The starting design is an antibody Fv, with heavy-chain residues marked H: and light-chain residues marked L:. Its target is a four-helix bundle protein from Chitinophagaceae, whose residues carry no prefix. Nothing here was measured at the bench: the structures and the effects on binding are all computed by a structure prediction model.

Target sequence: MFLKLNHQKLDVYDASQRLVFECYKLCKSLPPEERFGMISQVRRAALSIHLNISEGASRKSQTERKRYYEIARGSIVELDASLDVANSLNYIRKEDISDLGKAIIRCFQILSGLMR

Starting design: VH: EVQLQQSGPELVQPGASVKISCKTSGYPYPIYRFHWVKQSHGKSLEWIGGIIRENGETSYKQSFKDKATLTVDKSSSTAYMELNSLTSEDSAVYYCATLHFLYWGQGTLVTVSA VL: DILLTQSPAILSVSPGERVSFSCRASQSVNNNLHWFQQRINGSPRLLIEYASSSLSGIPSRFSGSGSGTDFTLTINSVESEDIADYYCQQTESLPLTFGSGTKLEIK

This is the structural model for those sequences.
């Protein structure tokens, strides 16, 4: 039981790096004129997810860990919203980001479990 | 394209140590967690352990706790596995893997001579 | 440690046939069961993750099913390039473990 919780803390690193990898692939398909717009926003969200997971994992207090995990989860929501914008601008098609969508869902679920 | 490049094959004597490297290329972001896997000739895959880049936290299969030491160099994005006190039972192909086993290195053959 | 038992050890089939690989866990792994292909002299390749989720770039003839303790990998219509060893892996608990593998041969 305790080993399962500790294992989930390690799993979030695997899930988040898959999410960051999928964000990297997305940014390569975006036009160069979005370098300081959408590309910057996607990269910032991806970095925020990783940094807040790492920061939360280093905290002794459960309250502090939850706070950082909440920030990471919020950055996932922000990323998902950015995909709506990319789609509306015809930069991407829904079928081309299926792996990214799965990575978003998985990372969100693990973080939610860690916050309970 | 993401690639994990492992160091070349090793022919070593019993009692020696070997250090295998695993370097990521074709991907500019850091790798957060690396895994290492052993495959003896004609046998299945055996998970050795994993390491988290940011804090160096390791997890080992119990049988490898005294055999393997995992490290990571954050500046070069290179993961390492050191195997100590080698015996013929350690002769195998060793893989690194990342992105939750989506990408694997090409494998490093370690041969421990009698 | 969670033991993954794969059966049969060898599958010998003709091209175009449907083939199924079995993986049984000694205790529940929920959906944290993944399938790998390894061709001769190659590195393992992830085919299916989380029991049934296919990776992009994997041929649609590969599918996975099951949950808990009993899992199946299926190839709808075997092709000659599918000659390989197939392994299941669980990531539910440490240590992570692999099955013993099933070798696919083409008659």

Numbering simply runs along each chain as shown, not by an antibody scheme.

In the modelled complex, the binder lies across the helices. The heavy chain covers most of the site. H:Y27, H:L99, H:L102 and H:Y103 gather around F21, H:Y29 rests on V20 and Y24, and H:R33 forms a salt bridge with D14. The light chain holds the edge: L:E49 pairs with R18, L:Y50 meets R106, and L:L94 touches H7. This design is the first incumbent, the one each variant must beat.

### L:Y50->I

After the L:Y50->I mutation, is the predicted binding to the target going down?

Yes, it goes down, and by a large margin, so the incumbent stays. L:Y50 sits in CDR-L2, where it both packs against R106 and hydrogen-bonds to it. For L:I50 the model finds no placement it can trust. A likely reason is that isoleucine's side chain cannot hydrogen-bond, so it has less to offer a charged arginine.

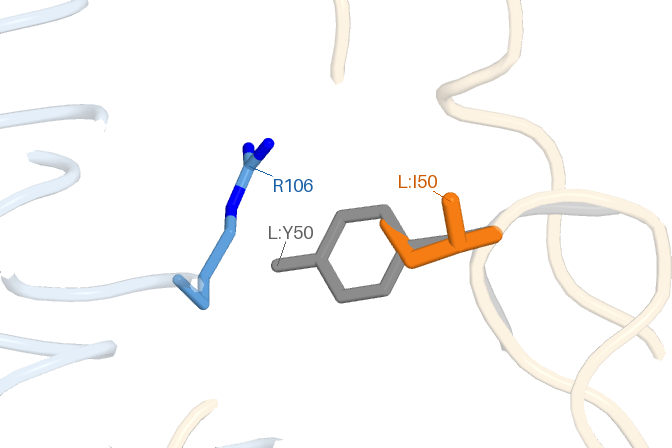
L:Y50->I laid onto the earlier design's pose, with the old side chain gray, the new one orange and the target's R106 blue. The close-ups each come from a single predicted structure, whose polar contacts are dashed; the text follows the consensus of the predictions, so the two can differ.

### H:I52->V, H:T98->E, L:L94->I

Would you keep the variant that combines H:I52->V, H:T98->E and L:L94->I, or drop it?

Drop it; predicted binding suffers badly. In the incumbent, H:I52 (CDR-H2) packs on L10 and Y13, H:T98 (CDR-H3) hydrogen-bonds to Q17, and L:L94 (CDR-L3) rests on H7. With all three changed, the model offers no dependable pose. The new negative charge at H:E98 may be the most disruptive change, since the other two swap one greasy side chain for another, but the trial cannot separate them.

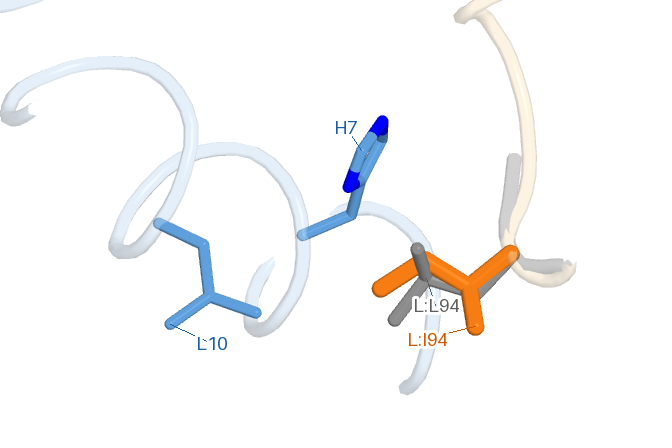
L:L94->I laid onto the earlier design's pose, near the target's H7 and L10.

### H:P30->N, H:L99->I, H:H100->Q

Is the variant with H:P30->N, H:L99->I and H:H100->Q expected to keep, gain or lose binding to the target?

It is likely to gain binding, and all three mutations carry forward into the new incumbent. H:P30, in CDR-H1, has no steady partner, and H:N30 only grazes Q17. In CDR-H3, H:I99 keeps the contacts H:L99 had with Q17, R18 and F21. H:Q100 still packs on D14, as H:H100 did, and adds packing and a hydrogen bond to R18. That polar contact may help, though the three mutations came together and share any credit.

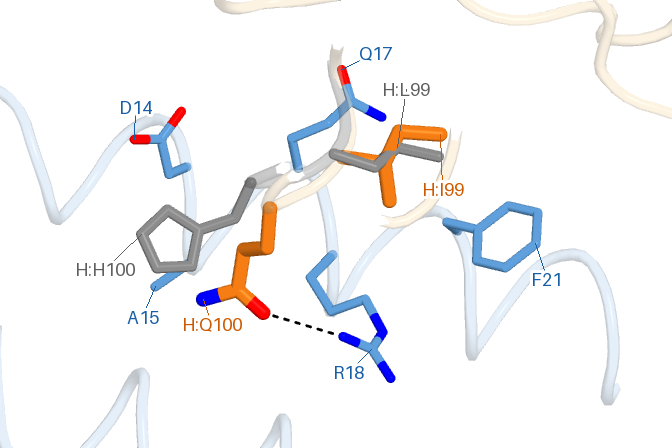
H:L99->I and H:H100->Q beside the target's D14, A15, Q17, R18 and F21.

### H:Y27->W, H:N55->S, L:L94->V

Does combining H:Y27->W, H:N55->S and L:L94->V leave the binder binding the target better or worse than the incumbent?

Much worse, by prediction, so none of the three is kept. H:Y27 (CDR-H1) packs on F21 and Y24 and hydrogen-bonds to Q17. H:W27 keeps the packing and reaches K25, but loses that hydrogen bond. Neighbors H:P28 and H:Y29 also lose contacts, with Y24 and V20. H:N55 (CDR-H2) makes only a glancing contact before and after, while L:V94 gives up the packing on H7. Tryptophan's greater bulk may crowd the CDR-H1 loop, but the blame cannot be assigned to one mutation.

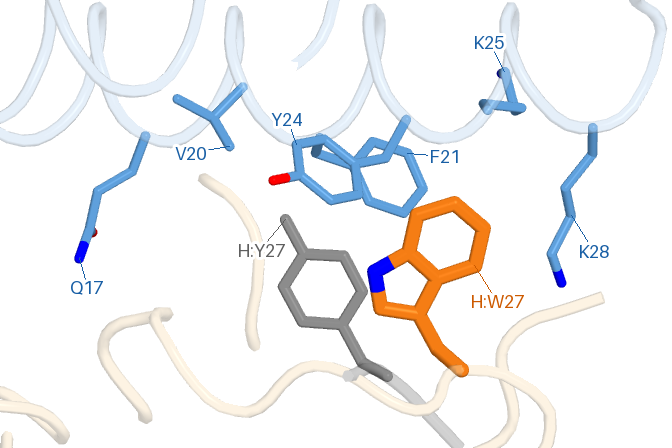
H:Y27->W among the target's Q17, V20, F21, Y24, K25 and K28.

### H:Y103->D

After H:Y103->D, is the predicted binding going down?

Yes, it goes down, and steeply; the incumbent stands. H:Y103, in CDR-H3, packs on F21. H:D103 finds no lasting partner on the target, the whole pose shifts, and H:V2 and H:Y27 lose their hold on F21 as well. The probable reason is polarity: a charged aspartate is a poor match for a greasy aromatic ring that tyrosine suits well.

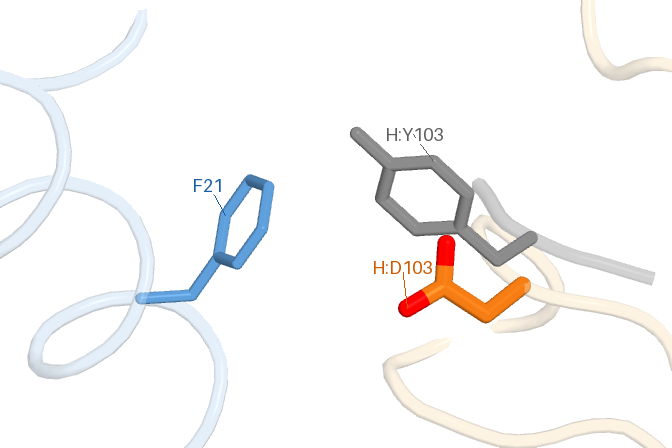
H:Y103->D beside the target's F21.

### L:S53->G

Would you keep the L:S53->G variant or drop it?

Either way; predicted binding doesn't shift noticeably, and the incumbent is retained. L:S53 sits in CDR-L2 and packs on K102. Glycine, with no side chain to speak of, leaves only a faint contact there. Elsewhere, the side chain of H:Y27 gains a hydrogen bond to the backbone of F21. The small serine contact seems to contribute little by itself.

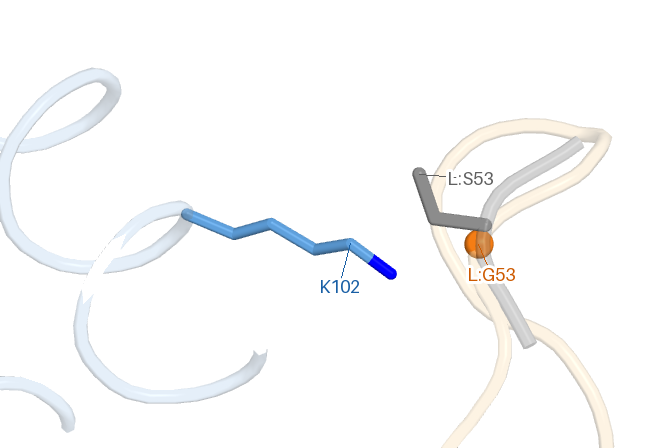
L:S53->G beside the target's K102.

### L:L55->A

Is the L:L55->A variant expected to keep, gain or lose binding to the target?

It is likely to lose binding, so L:L55 remains. This CDR-L2 leucine merely brushes R18 and D99, yet L:A55 makes no steady contact at all. The neighboring L:S56 also loses its backbone hydrogen bond to D99. Alanine is smaller, and the space it leaves may let this loop sit less securely.

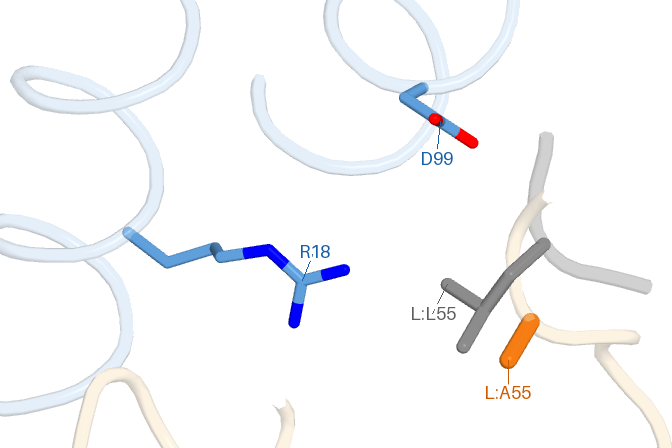
L:L55->A near the target's R18 and D99.

### H:Y29->F

Does H:Y29->F leave the binder binding the target better or worse than the incumbent?

Better, by prediction, and H:F29 joins the mutations already carried forward. At this CDR-H1 position, tyrosine packs on V20 and Y24; phenylalanine keeps both and adds L47. Nearby, H:Y27 gains a hydrogen bond to the backbone of F21, H:I31 packs on Q17, and the backbone of H:Y32 hydrogen-bonds to Y13. Phenylalanine is tyrosine without the polar hydroxyl, which probably suits these largely greasy surroundings.

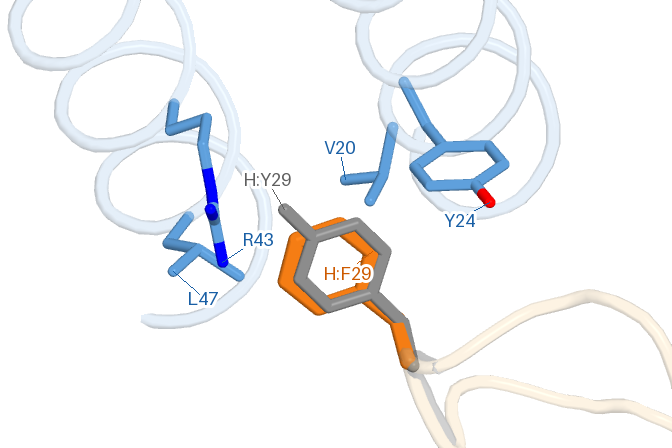
H:Y29->F among the target's V20, Y24, R43 and L47.

### H:Y27->H, H:I52->L, H:L102->T

After H:Y27->H, H:I52->L and H:L102->T are made together, is the predicted binding going down?

Yes, it falls sharply, and the incumbent is unchanged. H:Y27 (CDR-H1) packs on F21 and Y24 and hydrogen-bonds to the backbone of F21. H:I52 (CDR-H2) packs on Y13, and H:L102 (CDR-H3) on F21. The model no longer gives a believable pose for the replacements. Histidine and threonine are both more polar than the residues they replace, which may weaken the grip on F21, but no single mutation can be held responsible.

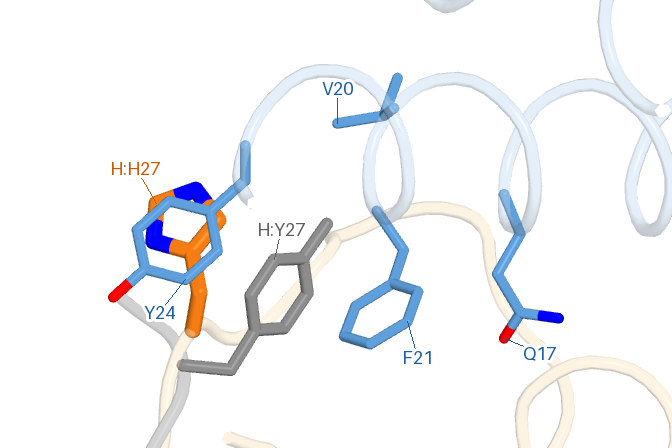
H:Y27->H laid onto the earlier design's pose, near the target's Q17, V20, F21 and Y24.

### H:I31->V, H:Y32->Q, L:S54->M

Would you keep the variant with H:I31->V, H:Y32->Q and L:S54->M, or drop it?

Drop it; predicted binding suffers heavily. In CDR-H1, H:I31 packs on Q17, V20 and H50, but H:V31 scarcely meets Q17. The backbone hydrogen bond at H:32 moves from Y13 to Q17, and H:Q32 packs on H50. In CDR-L2, L:S54 makes a backbone hydrogen bond to K102 that L:M54 does not keep. H:E54 also loses its contacts with Y13. The shorter valine may account for some of the lost packing, but the three effects are tangled together.

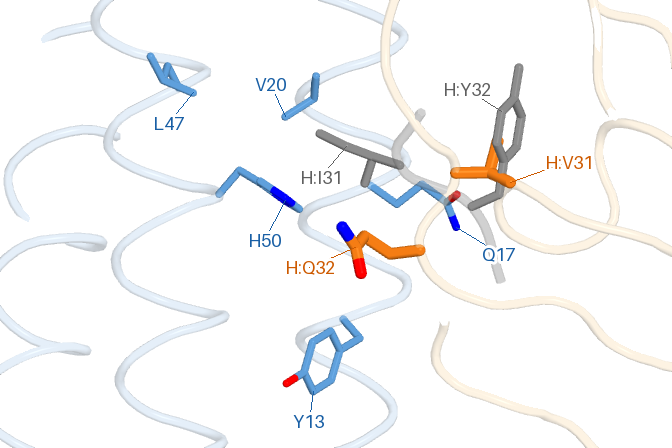
H:I31->V and H:Y32->Q among the target's Y13, Q17, V20, L47 and H50.

### H:S59->V, H:I99->V, H:Q100->N

Is the variant with H:S59->V, H:I99->V and H:Q100->N expected to keep, gain or lose binding to the target?

It is likely to lose a great deal of binding, so the incumbent holds. H:S59, in CDR-H2, only skims L10. In CDR-H3, H:I99 packs on Q17, R18 and F21, while H:Q100 packs on D14 and R18 and hydrogen-bonds to R18. The variant yields no trustworthy pose. Valine and asparagine are each shorter than what they replace, so they may reach the target less well, though the trial does not show which mutation matters.

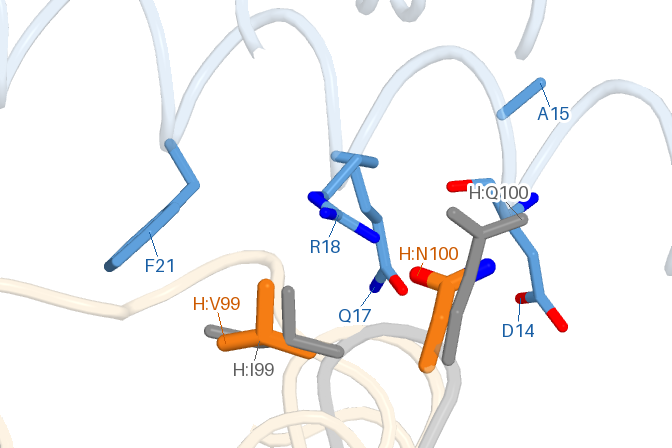
H:I99->V and H:Q100->N among the target's D14, A15, Q17, R18 and F21.

### L:N32->Y

Does L:N32->Y leave the binder binding the target better or worse than the incumbent?

Much worse, by prediction, and L:N32 stays. The surprise is that this CDR-L1 asparagine has no steady partner in the incumbent, whereas L:Y32 packs on D11 and hydrogen-bonds to it. Meanwhile the heavy chain rearranges: H:Y32, H:R33 and H:E54 lose contacts with Y13, while H:I31 and H:Y32 gain others with Q17 and F21. Tyrosine's larger size may disturb the fit, but the contacts alone do not explain so large a drop.

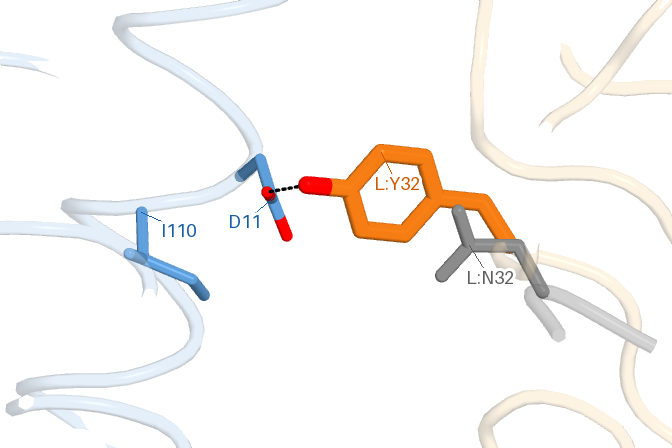
L:N32->Y near the target's D11 and I110.

### H:Y32->L

After H:Y32->L, is the predicted binding going down?

No, it goes up instead, and H:L32 enters the incumbent alongside H:N30, H:I99, H:Q100 and H:F29. This CDR-H1 residue makes the same backbone hydrogen bond to Y13 before and after. The one listed change is a loss: H:Y27 no longer hydrogen-bonds to the backbone of F21. The contacts therefore do not explain the gain. Leucine's greasy, non-aromatic side chain may simply be more comfortable here, but that is a guess.

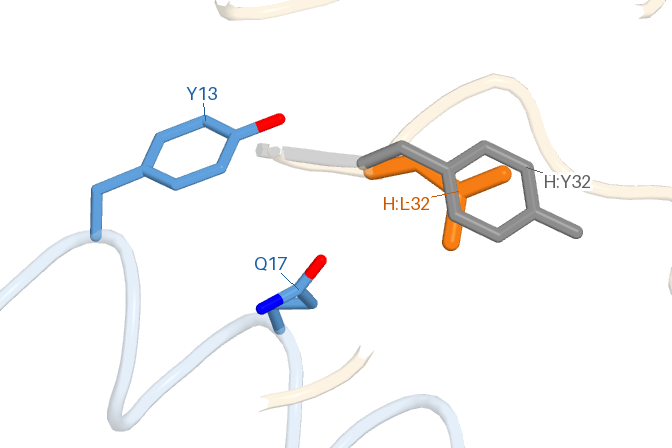
H:Y32->L near the target's Y13 and Q17.

### H:I52->D

Would you keep the H:I52->D variant or drop it?

Drop it; predicted binding suffers. H:I52, in CDR-H2, packs on Y13, and H:D52 hardly reaches it. The backbone hydrogen bond from H:L32 to Y13 disappears, as do the hydrogen bond from H:E54 to Y13 and its packing on H50. A charged side chain is probably a poor substitute for a greasy one against Y13.

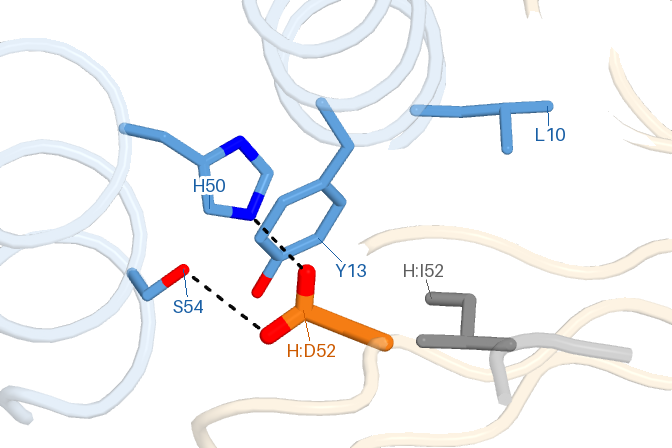
H:I52->D among the target's L10, Y13, H50 and S54.

### H:N30->K

Is the H:N30->K variant expected to keep, gain or lose binding to the target?

It is likely to keep it, at about the same level, so H:N30 stays. Both asparagine and lysine at this CDR-H1 position touch Y13 only lightly, though H:Y27 regains its hydrogen bond to the backbone of F21. Lysine's added charge seems to matter little where there is no close partner.

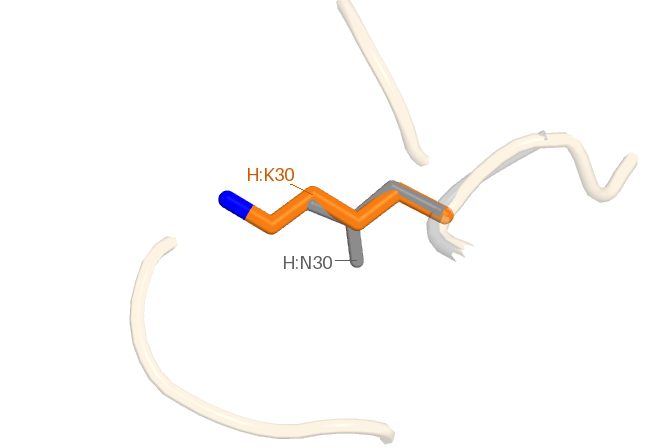
H:N30->K, with no target residue close enough to be drawn.

### The design that comes out ahead

The best design carries H:Y29->F, H:P30->N, H:Y32->L, H:L99->I and H:H100->Q. It is predicted to bind far better than the start, with a confident modelled interface, though whether it really binds is unknown.

Final design: VH: EVQLQQSGPELVQPGASVKISCKTSGYPFNILRFHWVKQSHGKSLEWIGGIIRENGETSYKQSFKDKATLTVDKSSSTAYMELNSLTSEDSAVYYCATIQFLYWGQGTLVTVSA VL: DILLTQSPAILSVSPGERVSFSCRASQSVNNNLHWFQQRINGSPRLLIEYASSSLSGIPSRFSGSGSGTDFTLTINSVESEDIADYYCQQTESLPLTFGSGTKLEIK

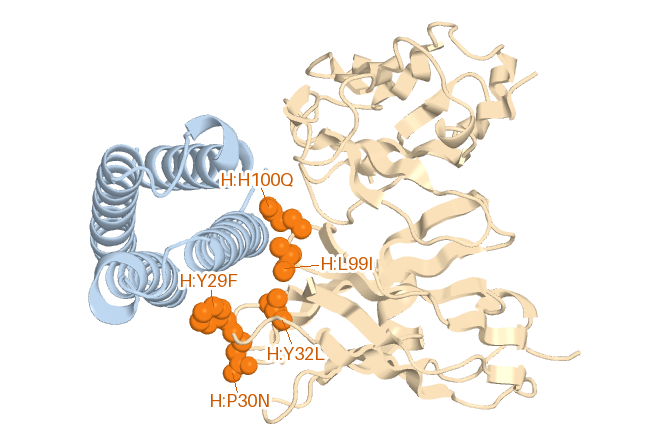
The whole final complex, with the target pale blue, the binder pale orange and the side chains that differ from the start shown as orange spheres.

### What this target wants from a binder

The predictions favor a greasy, partly aromatic heavy-chain surface over V20, F21 and Y24. Phenylalanine at H:29 and tyrosine at H:103 suit it, and aspartate at H:103 does not. Keeping H:Y27 and H:L102 looks prudent, although their replacements were tried only in groups.

Near Y13, the predictions favor isoleucine at H:52 over aspartate; valine and leucine there remain unresolved. Leucine is favored over tyrosine at H:32, for reasons the contacts leave open. In CDR-H3, isoleucine at H:99 and glutamine at H:100 belong to a favored group, with H:Q100 meeting D14 and R18.

On the light chain, the predictions favor tyrosine at L:50 against R106, leucine at L:55, and asparagine rather than bulky tyrosine at L:32. L:S53 and H:N30 look tolerant of the single changes tried. The salt bridges from H:R33 to D14 and from L:E49 to R18 persist in the final model, but neither was tested by mutation.

Above all, the predictions advise against putting a charge where a greasy contact is needed, and against counting contacts as proof: L:Y32 gains two with D11 and still fares much worse.